User: The target is ribonuclease H from Bacillota: MAGKFYSVYKGKSGEPKIFTSWDECKKEVIGFKGAIYKSFKTKEEAEQFILLNVNSSSGVKKDASLKEESFIADEGLTAYVDGSFSLEKKNYSYGMVCIENGEVVFTANGVGTDKNAISLRNVSGEVNGAMKAVEYAIENNFKQITIVFDYQGIESWALGTWKRNNDITKNYNEFMQEKMKEIKINFKKVKGHSGDKFNDMADKLAKEALGII

The starting minibinder is: QTIESYVEEIEKAKTDKEFEKKQDELTDFIEEEEYSYDYLMELIDEYSSDIYIYAIRYALNELDDRGIIDLYQ

This is the structural model for those sequences.
């Protein structure tokens, strides 16, 4: 079993350091503005992290100058999904908008049926919407679907790049991995609440399901 | 104030409006303090609390939307 090496480039001490425990690394980085650290499986990687940051502190900047329009996939189904949550209703919901050949061909919404999913709030709704969209695509003989989402977990949990800390995200990953054997599934992230027409439609459908609009 | 103190306030929220406000305050704090993507991802690897992990991941997603953090780096 390999331990972790916590490489700290910027921390409270003002000097690069490598720790072998989170408790020690935590003291160096928690509460320090601009802290830069990362863990590695080997000491050599941790040392390289410090070296790379010393030599190349200028990163690639994100360019956000272009205005985005509503995304529609070139082929197959495009499905916009979103979730909602109400603390008063103690439940979550999904909304889904399916687009084929540039036109909306199907919409759906629904409330949550899994009390264990309430802890993820509106994110559980978006997860449920993604699974419903895949089911719709398979049931209607589409060869591929592009899921358009505004919460990164939809893609990252499906692909396994985010840790699955609970049964909801574990089940979602298993579902998506299994369905990827049956249909090609693509992912497209959009900004939430950005005025995107179809994302707004999915959001509205989710809220309508809960009766909060 | 710390990330942990913001998460405690989020957990105590009694309405959706209060929850969203406290979540936004955490997100603003993370931006103001210039926490990086790698910092936050390593931080949540050390926690098992659902609300703690939720709050940080939600903030990460919002900061990506703002162009402050790049989730694809």
């Amino acid at each position: 079993m390999a331990g972790k090496f916590y490489s700290v480039y910027k921390g409270k001490s003002g000097e690069p350091k490598i720790f072998t425990s989170w408790d020690e690394c935590k003291k160096e980085v928690i509460g320090f503005k601009g802290a830069i650290y990362k863990s590695f499986k080997t000491k050599e990687e941790a040392e390289q992290f410090i070296l790379l940051n010393v030599n190349s502190s200028s990163g690639v900047k994100k360019d956000a100058s272009l205005k985005e329009e509503s995304f529609i996939a070139d082929e197959g189904l495009t499905a916009y999904v979103d979730g909602s949550f109400s603390l008063e209703k103690k439940n979550y919901s999904y909304g889904m908008v399916c687009i084929e050949n540039g036109e909306v061909v199907f919409t759906a919404n629904g409330v949550g049926t899994d009390k264990n999913a309430i802890s993820l709030r509106n994110v559980s709704g978006e997860v449920n919407g993604a699974m419903k969209a895949v089911e719709y695509a398979i049931e209607n003989n589409f060869k591929q679907i592009t899921i358009v989402f505004d919460y990164q977990g939809i893609e990252s949990w499906a692909l396994g790049t985010w840790k699955r800390n609970n049964d909801i995200t574990k089940n979602y990953n298993e579902f998506m991995q299994e369905k990827m054997k049956e249909i090609k599934i693509n992912f497209k992230k959009v900004k939430g609440h950005s005025g995107d027409k179809f994302n707004d439609m999915a959001d509205k459908l989710a809220k309508e399901a809960l009766g909060i609009i | 104030q710390t990330i942990e103190s913001y998460v405690e306030e989020i957990e105590k929220a009694k309405t959706d409006k209060e929850f969203e406000k406290k979540q936004d305050e955490l997100t603003d704090f993370i931006e103001e303090e210039e926490y990086s993507y790698d910092y936050l991802m390593e931080l949540i690897d050390e926690y098992s609390s659902d609300i703690y992990i939720y709050a940080i991941r939600y903030a990460l997603n919002e900061l990506d939307d703002r162009g402050i953090i790049d989730l694809y780096q």

Expert: Every structure and effect discussed here is predicted, and none comes from a measurement.

User: The binder's D64 forms salt bridges with target K62 and K189. Its D65 also pairs with K189, rests against K191 and hydrogen-bonds to the G192 backbone. Is the D64E, D65S variant predicted to bind more strongly?

Expert: No, it appears to bind far more weakly, and the starting design remains the current lead. The variant has no reliable placement on the target. Serine removes a charge facing the target's lysines, a plausible cause, though the longer glutamate may also fit poorly.

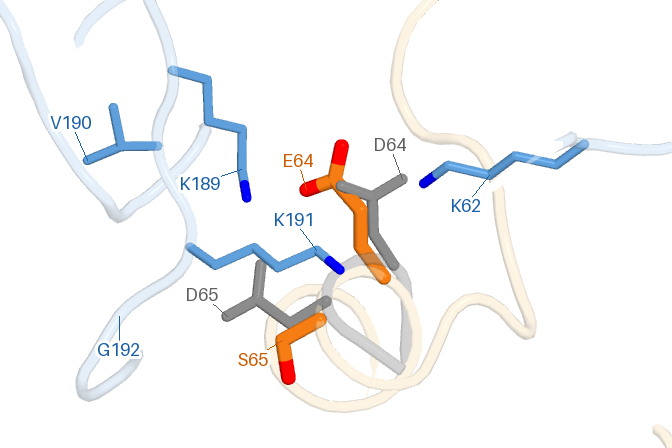
D64E and D65S overlaid on the starting complex near target K62, K189, K191 and G192, with old side chains gray, new ones orange and target residues blue. Dashes in these pictures mark polar contacts in a single prediction; the description keeps to bonds found in a majority of the models.

User: The binder's I44 grazes target K163, and Y47 grazes target K26 and K163. Where does the I44V, Y47N variant stand against the current lead?

Expert: It is predicted to be ahead, so both changes carry forward. The binder shifts, and both new residues lightly touch target N165. Smaller side chains may let it settle better, but neither change can be credited alone.

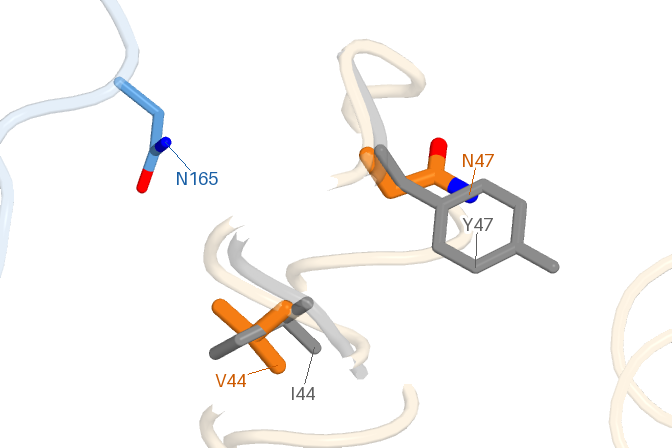
I44V and Y47N beside target N165.

User: The binder's loop residue S48 has no lasting target contact. If S48P is made, does binding suffer?

Expert: Yes, predicted binding suffers, so serine stays. Proline makes no lasting contact either. Its rigid backbone may strain the loop leading into helix 4.

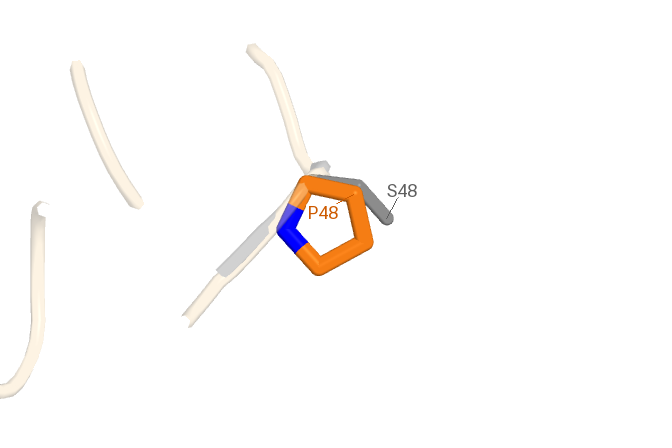
S48P, with no target residue close enough to show.

User: The binder's A13 brushes target L87, and D45 in helix 3 lies against target K163. Do A13V and D45K reduce affinity?

Expert: Yes, they sharply reduce predicted affinity and are dropped. V13 has no steady contact, while K45 makes a backbone hydrogen bond with target K163. Placing a positive charge beside that lysine is probably unfavorable, although A13V may contribute.

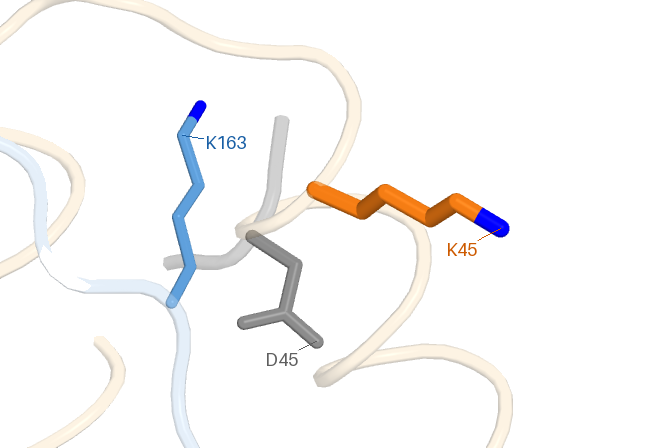
D45K beside target K163.

User: The binder's loop residue T15 only skims target L87. Does T15W weaken binding?

Expert: Yes, it is predicted to, so threonine stays. Tryptophan still only skims L87, while the binder moves and its D16 loses a salt bridge to target R121. The bulk seems to disturb the fit without burying much.

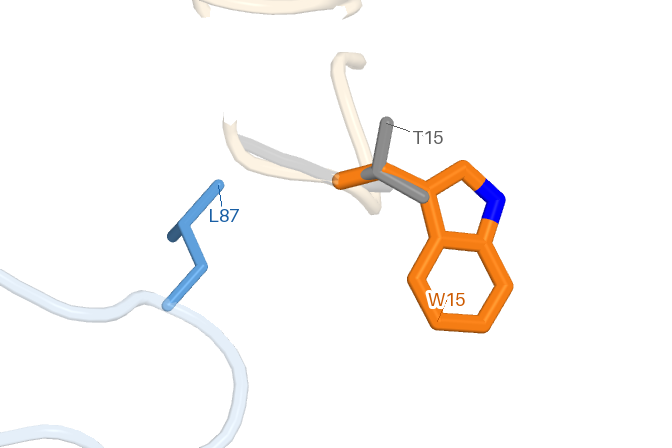
T15W beside target L87.

User: The binder's N61 hydrogen-bonds to the backbones of target D150 and Q152 and touches Y151. Its D65 still engages target K189, K191 and G192. Verdict on N61W with D65A?

Expert: Strongly detrimental in the prediction, and neither is kept. No dependable bound arrangement emerges. Losing two sets of polar contacts from helix 4 is a likely reason, but their shares cannot be separated.

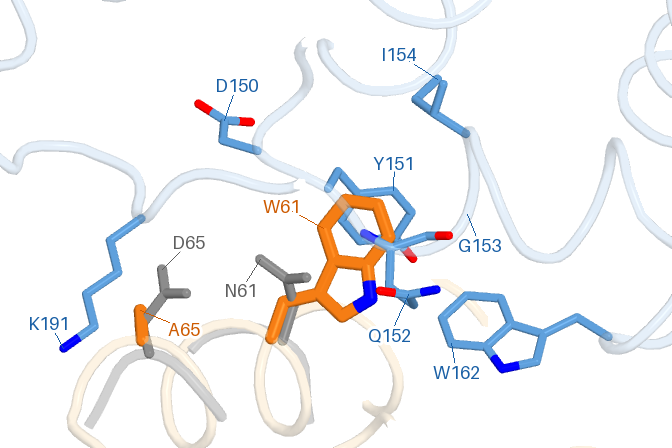
N61W and D65A overlaid on the earlier complex near target D150, Y151, Q152 and K191.

User: In binder helix 4, Y58 lightly touches target N122 and Y151, and R66 grazes target Y37. Is the Y58M, R66V variant predicted to bind more strongly?

Expert: No, it appears comparable, and the current lead stands. M58 settles against target Y151 and V66 against target Y37, but binder D16 loses its bridge to target R121. The gains and losses may cancel.

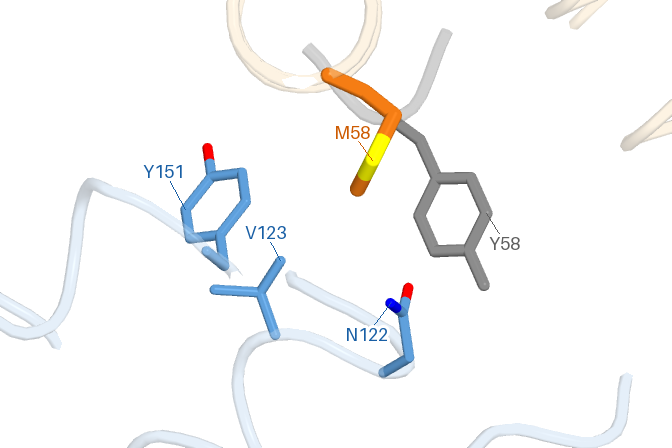
Y58M near target N122, V123 and Y151.

User: The binder's E33 has no steady contact, while Y54 touches target L120, R121 and V123 and hydrogen-bonds to N122. Where does the E33R, Y54H variant stand?

Expert: Level with the current lead in predicted binding, so it is not adopted. R33 finds no partner, and H54 keeps only target L120 and V123. The binder shifts, and its V44 and N47 gain backbone hydrogen bonds with target K163, which may compensate.

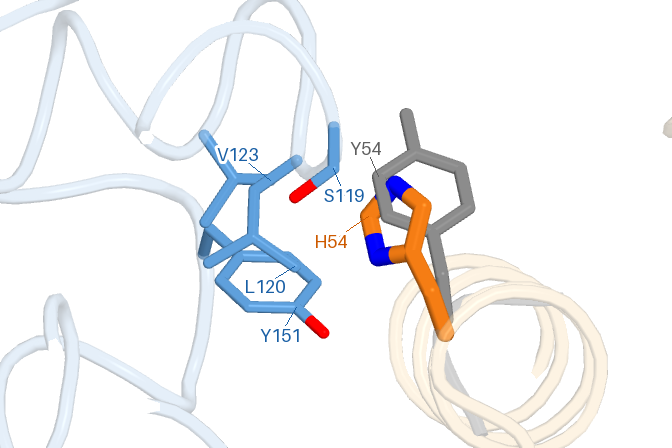
Y54H near target S119, L120, V123 and Y151.

User: The binder's D38 now lacks a steady contact. Its R57, in helix 4, lies against target W162 and hydrogen-bonds to N165 and the K163 backbone. Would binding suffer with D38W and R57V?

Expert: Yes, it is predicted to suffer greatly, and both are discarded. The binder cannot be placed with any certainty. Valine cannot supply arginine's side-chain hydrogen bonds, but the bulky tryptophan could also be responsible.

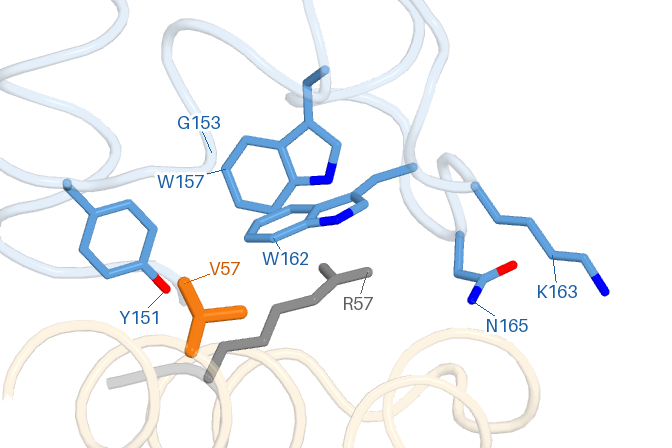
R57V near target W157, W162, K163 and N165.

User: E32 in binder helix 2 has no persistent target contact. Does E32K reduce affinity?

Expert: No, predicted affinity stays about the same, and the current lead is retained. Although the binder shifts, lysine finds no partner either, which may be why reversing the charge is tolerated.

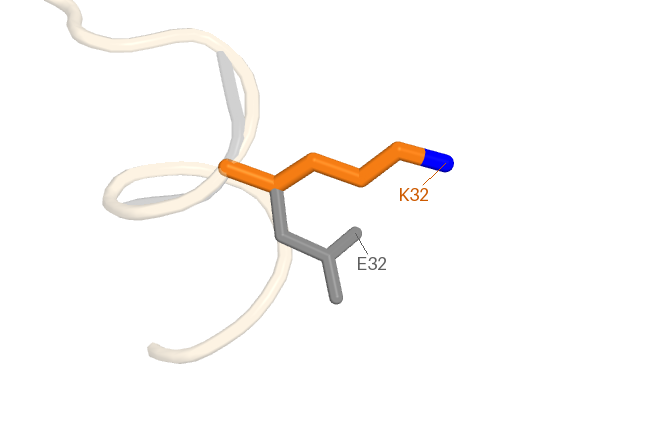
E32K, with no target residue near enough to draw.

User: The binder's D64 now forms a salt bridge with target K189 alone. Does D64L weaken binding?

Expert: No, it strengthens predicted binding and joins the current lead. L64 rests against target Q152, and the binder shifts so that its L60 meets target W162. This nonpolar packing seems to outweigh losing both the salt bridge and binder Y72's hydrogen bonds to target Q152 and E155.

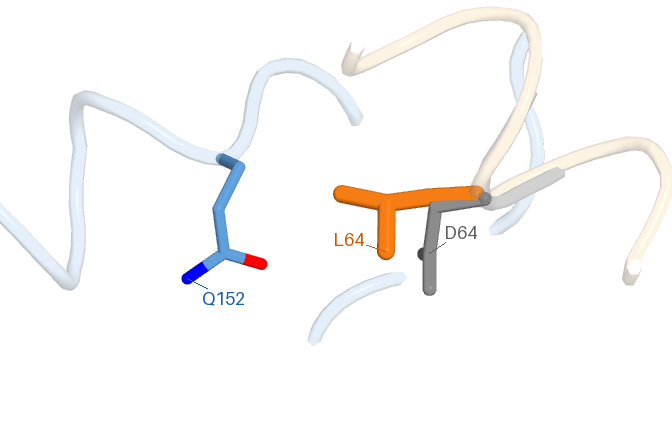
D64L beside target Q152.

User: The binder's loop residue L71 also sits against target Q152. Verdict on L71W?

Expert: Detrimental to predicted binding, so leucine stays. The binder moves, and tryptophan holds no steady contact. Its ring may be too large for the space leucine occupies.

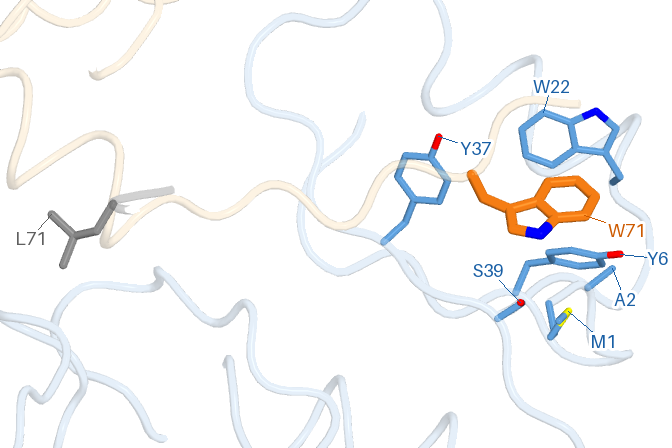
L71W with target Y6, W22, Y37 and S39.

User: F19 in binder helix 2 leans on target R121. Binder R57 touches target W157 and W162 and hydrogen-bonds to K163 and N165. Is the F19L, R57H variant predicted to bind more strongly?

Expert: No, it appears to bind more weakly and is set aside. L19 reaches target F85 and L87 as well as R121. H57 keeps both tryptophan contacts but loses the hydrogen bonds, and binder D16 trades its bridge to target R121 for a hydrogen bond to S86, near the like-charged E88. These polar rearrangements may cost more than the packing returns.

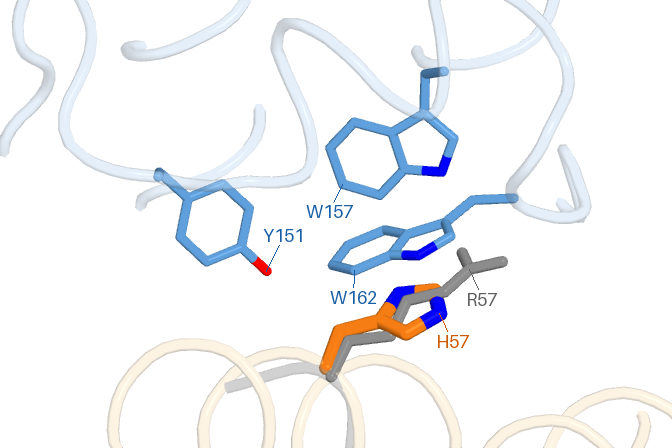
R57H near target Y151, W157 and W162.

User: Binder D38 still has no steady partner, and R57 has those same contacts. Where does the D38G, R57Y variant stand?

Expert: It is computed to be level with the current lead, which stays. G38 makes no lasting contact. Y57 keeps target W157, W162 and the bond to the K163 backbone, so tyrosine seems to cover much of arginine's role.

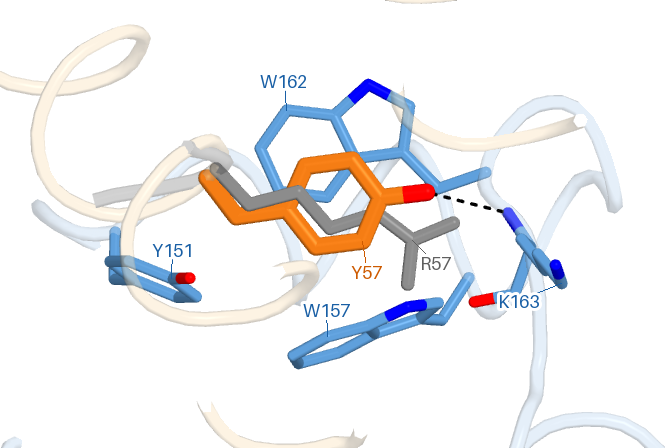
R57Y near target Y151, W157, W162 and K163.

User: With binder F19 still against target R121, and R57 against the target's tryptophans, would binding suffer from F19L and R57T?

Expert: No, predicted binding actually improves, and both carry forward. L19 nestles against target F85 and L87, while T57 touches target W162 and Y151 and hydrogen-bonds to Y151. Binder D16 makes the same trade as before. This variant differs from F19L, R57H only at position 57, so threonine is favored over histidine here, perhaps because it is compact and bonds to Y151. The contribution of F19L itself is unresolved.

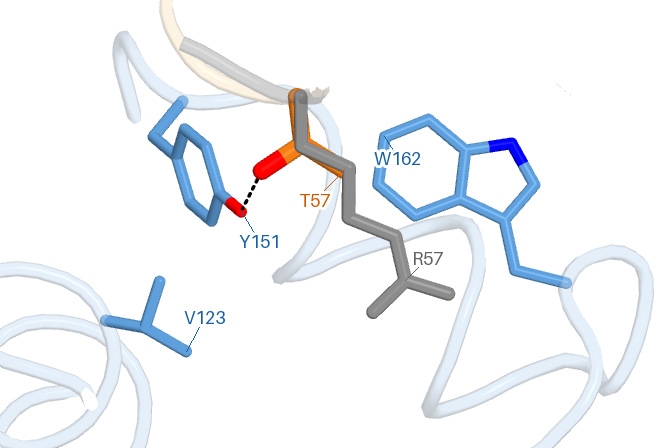
R57T near target V123, Y151 and W162.

User: E11 in binder helix 1 just brushes target R121. Does E11D reduce affinity?

Expert: No, it leaves predicted affinity about as it is, and it is not kept. D11 gains a salt bridge with R121, while binder D16 loses packing against target L87, possibly offsetting it.

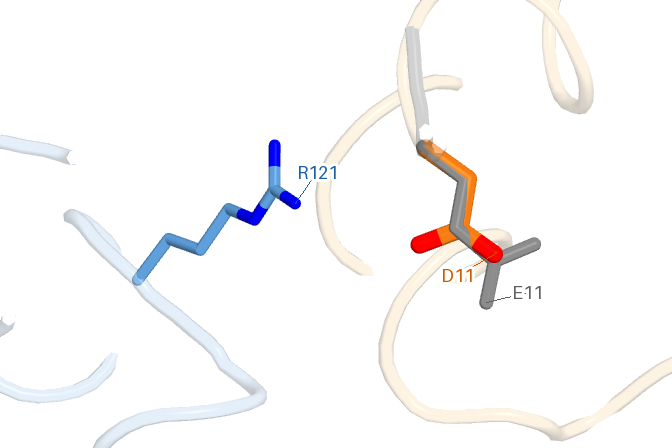
E11D beside target R121.

User: Binder T15 skims target L87 and E88. Binder D16 hydrogen-bonds to target S86 and the L87 backbone and lies against E88 despite their like charges. Do T15I and D16H weaken binding?

Expert: Yes, they are predicted to, and the current lead stands. Both new residues only graze target L87, and binder L19 loses target F85. The aspartate's hydrogen bonds may be worth more than relief from repulsion, though T15I could share the blame.

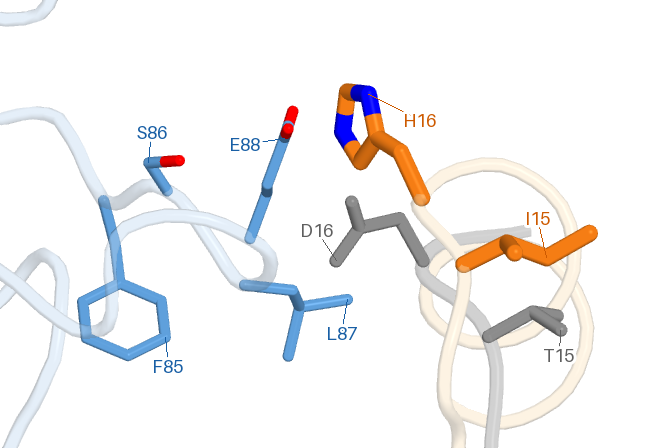
T15I and D16H near target F85, S86, L87 and E88.

User: Which design is best overall?

Expert: The one carrying F19L, I44V, Y47N, R57T and D64L, which is predicted to bind far better than the start, with a well-defined interface.

Its sequence is: QTIESYVEEIEKAKTDKELEKKQDELTDFIEEEEYSYDYLMELVDENSSDIYIYAITYALNELLDRGIIDLYQ

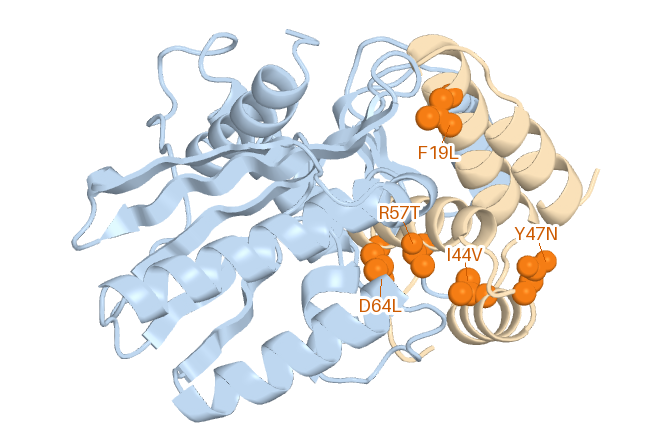
The whole final complex, with the target pale blue, the binder pale orange and side chains that differ from the start as orange spheres.

User: What does this target want from a binder?

Expert: The predictions favor an interface carried mainly by binder helix 4. Its nonpolar I53, L60 and L64 cover target L120, W157, W162 and Q152, with loop residue L71 also on Q152. Its polar groups have specific partners: D50 with target S119 and N166, T57 with target Y151, Y58 with target E126, N61 with the target backbone at D150 and Q152, and D65 with target K189. Elsewhere, binder D45 pairs with target K163, D16 bonds to target S86 and L87, and L19 covers target F85 and L87. Several of these roles rest on modelled contacts or paired changes alone.

The predictions favor leucine over aspartate at binder position 64 and, alongside L19, a small hydroxyl side chain at 57. They disfavor tryptophan at 15 or 71 and proline at 48. With less certainty about the cause, they also argue against lysine at 45, the combination of W38 and V57, and giving up D16, N61 or D65.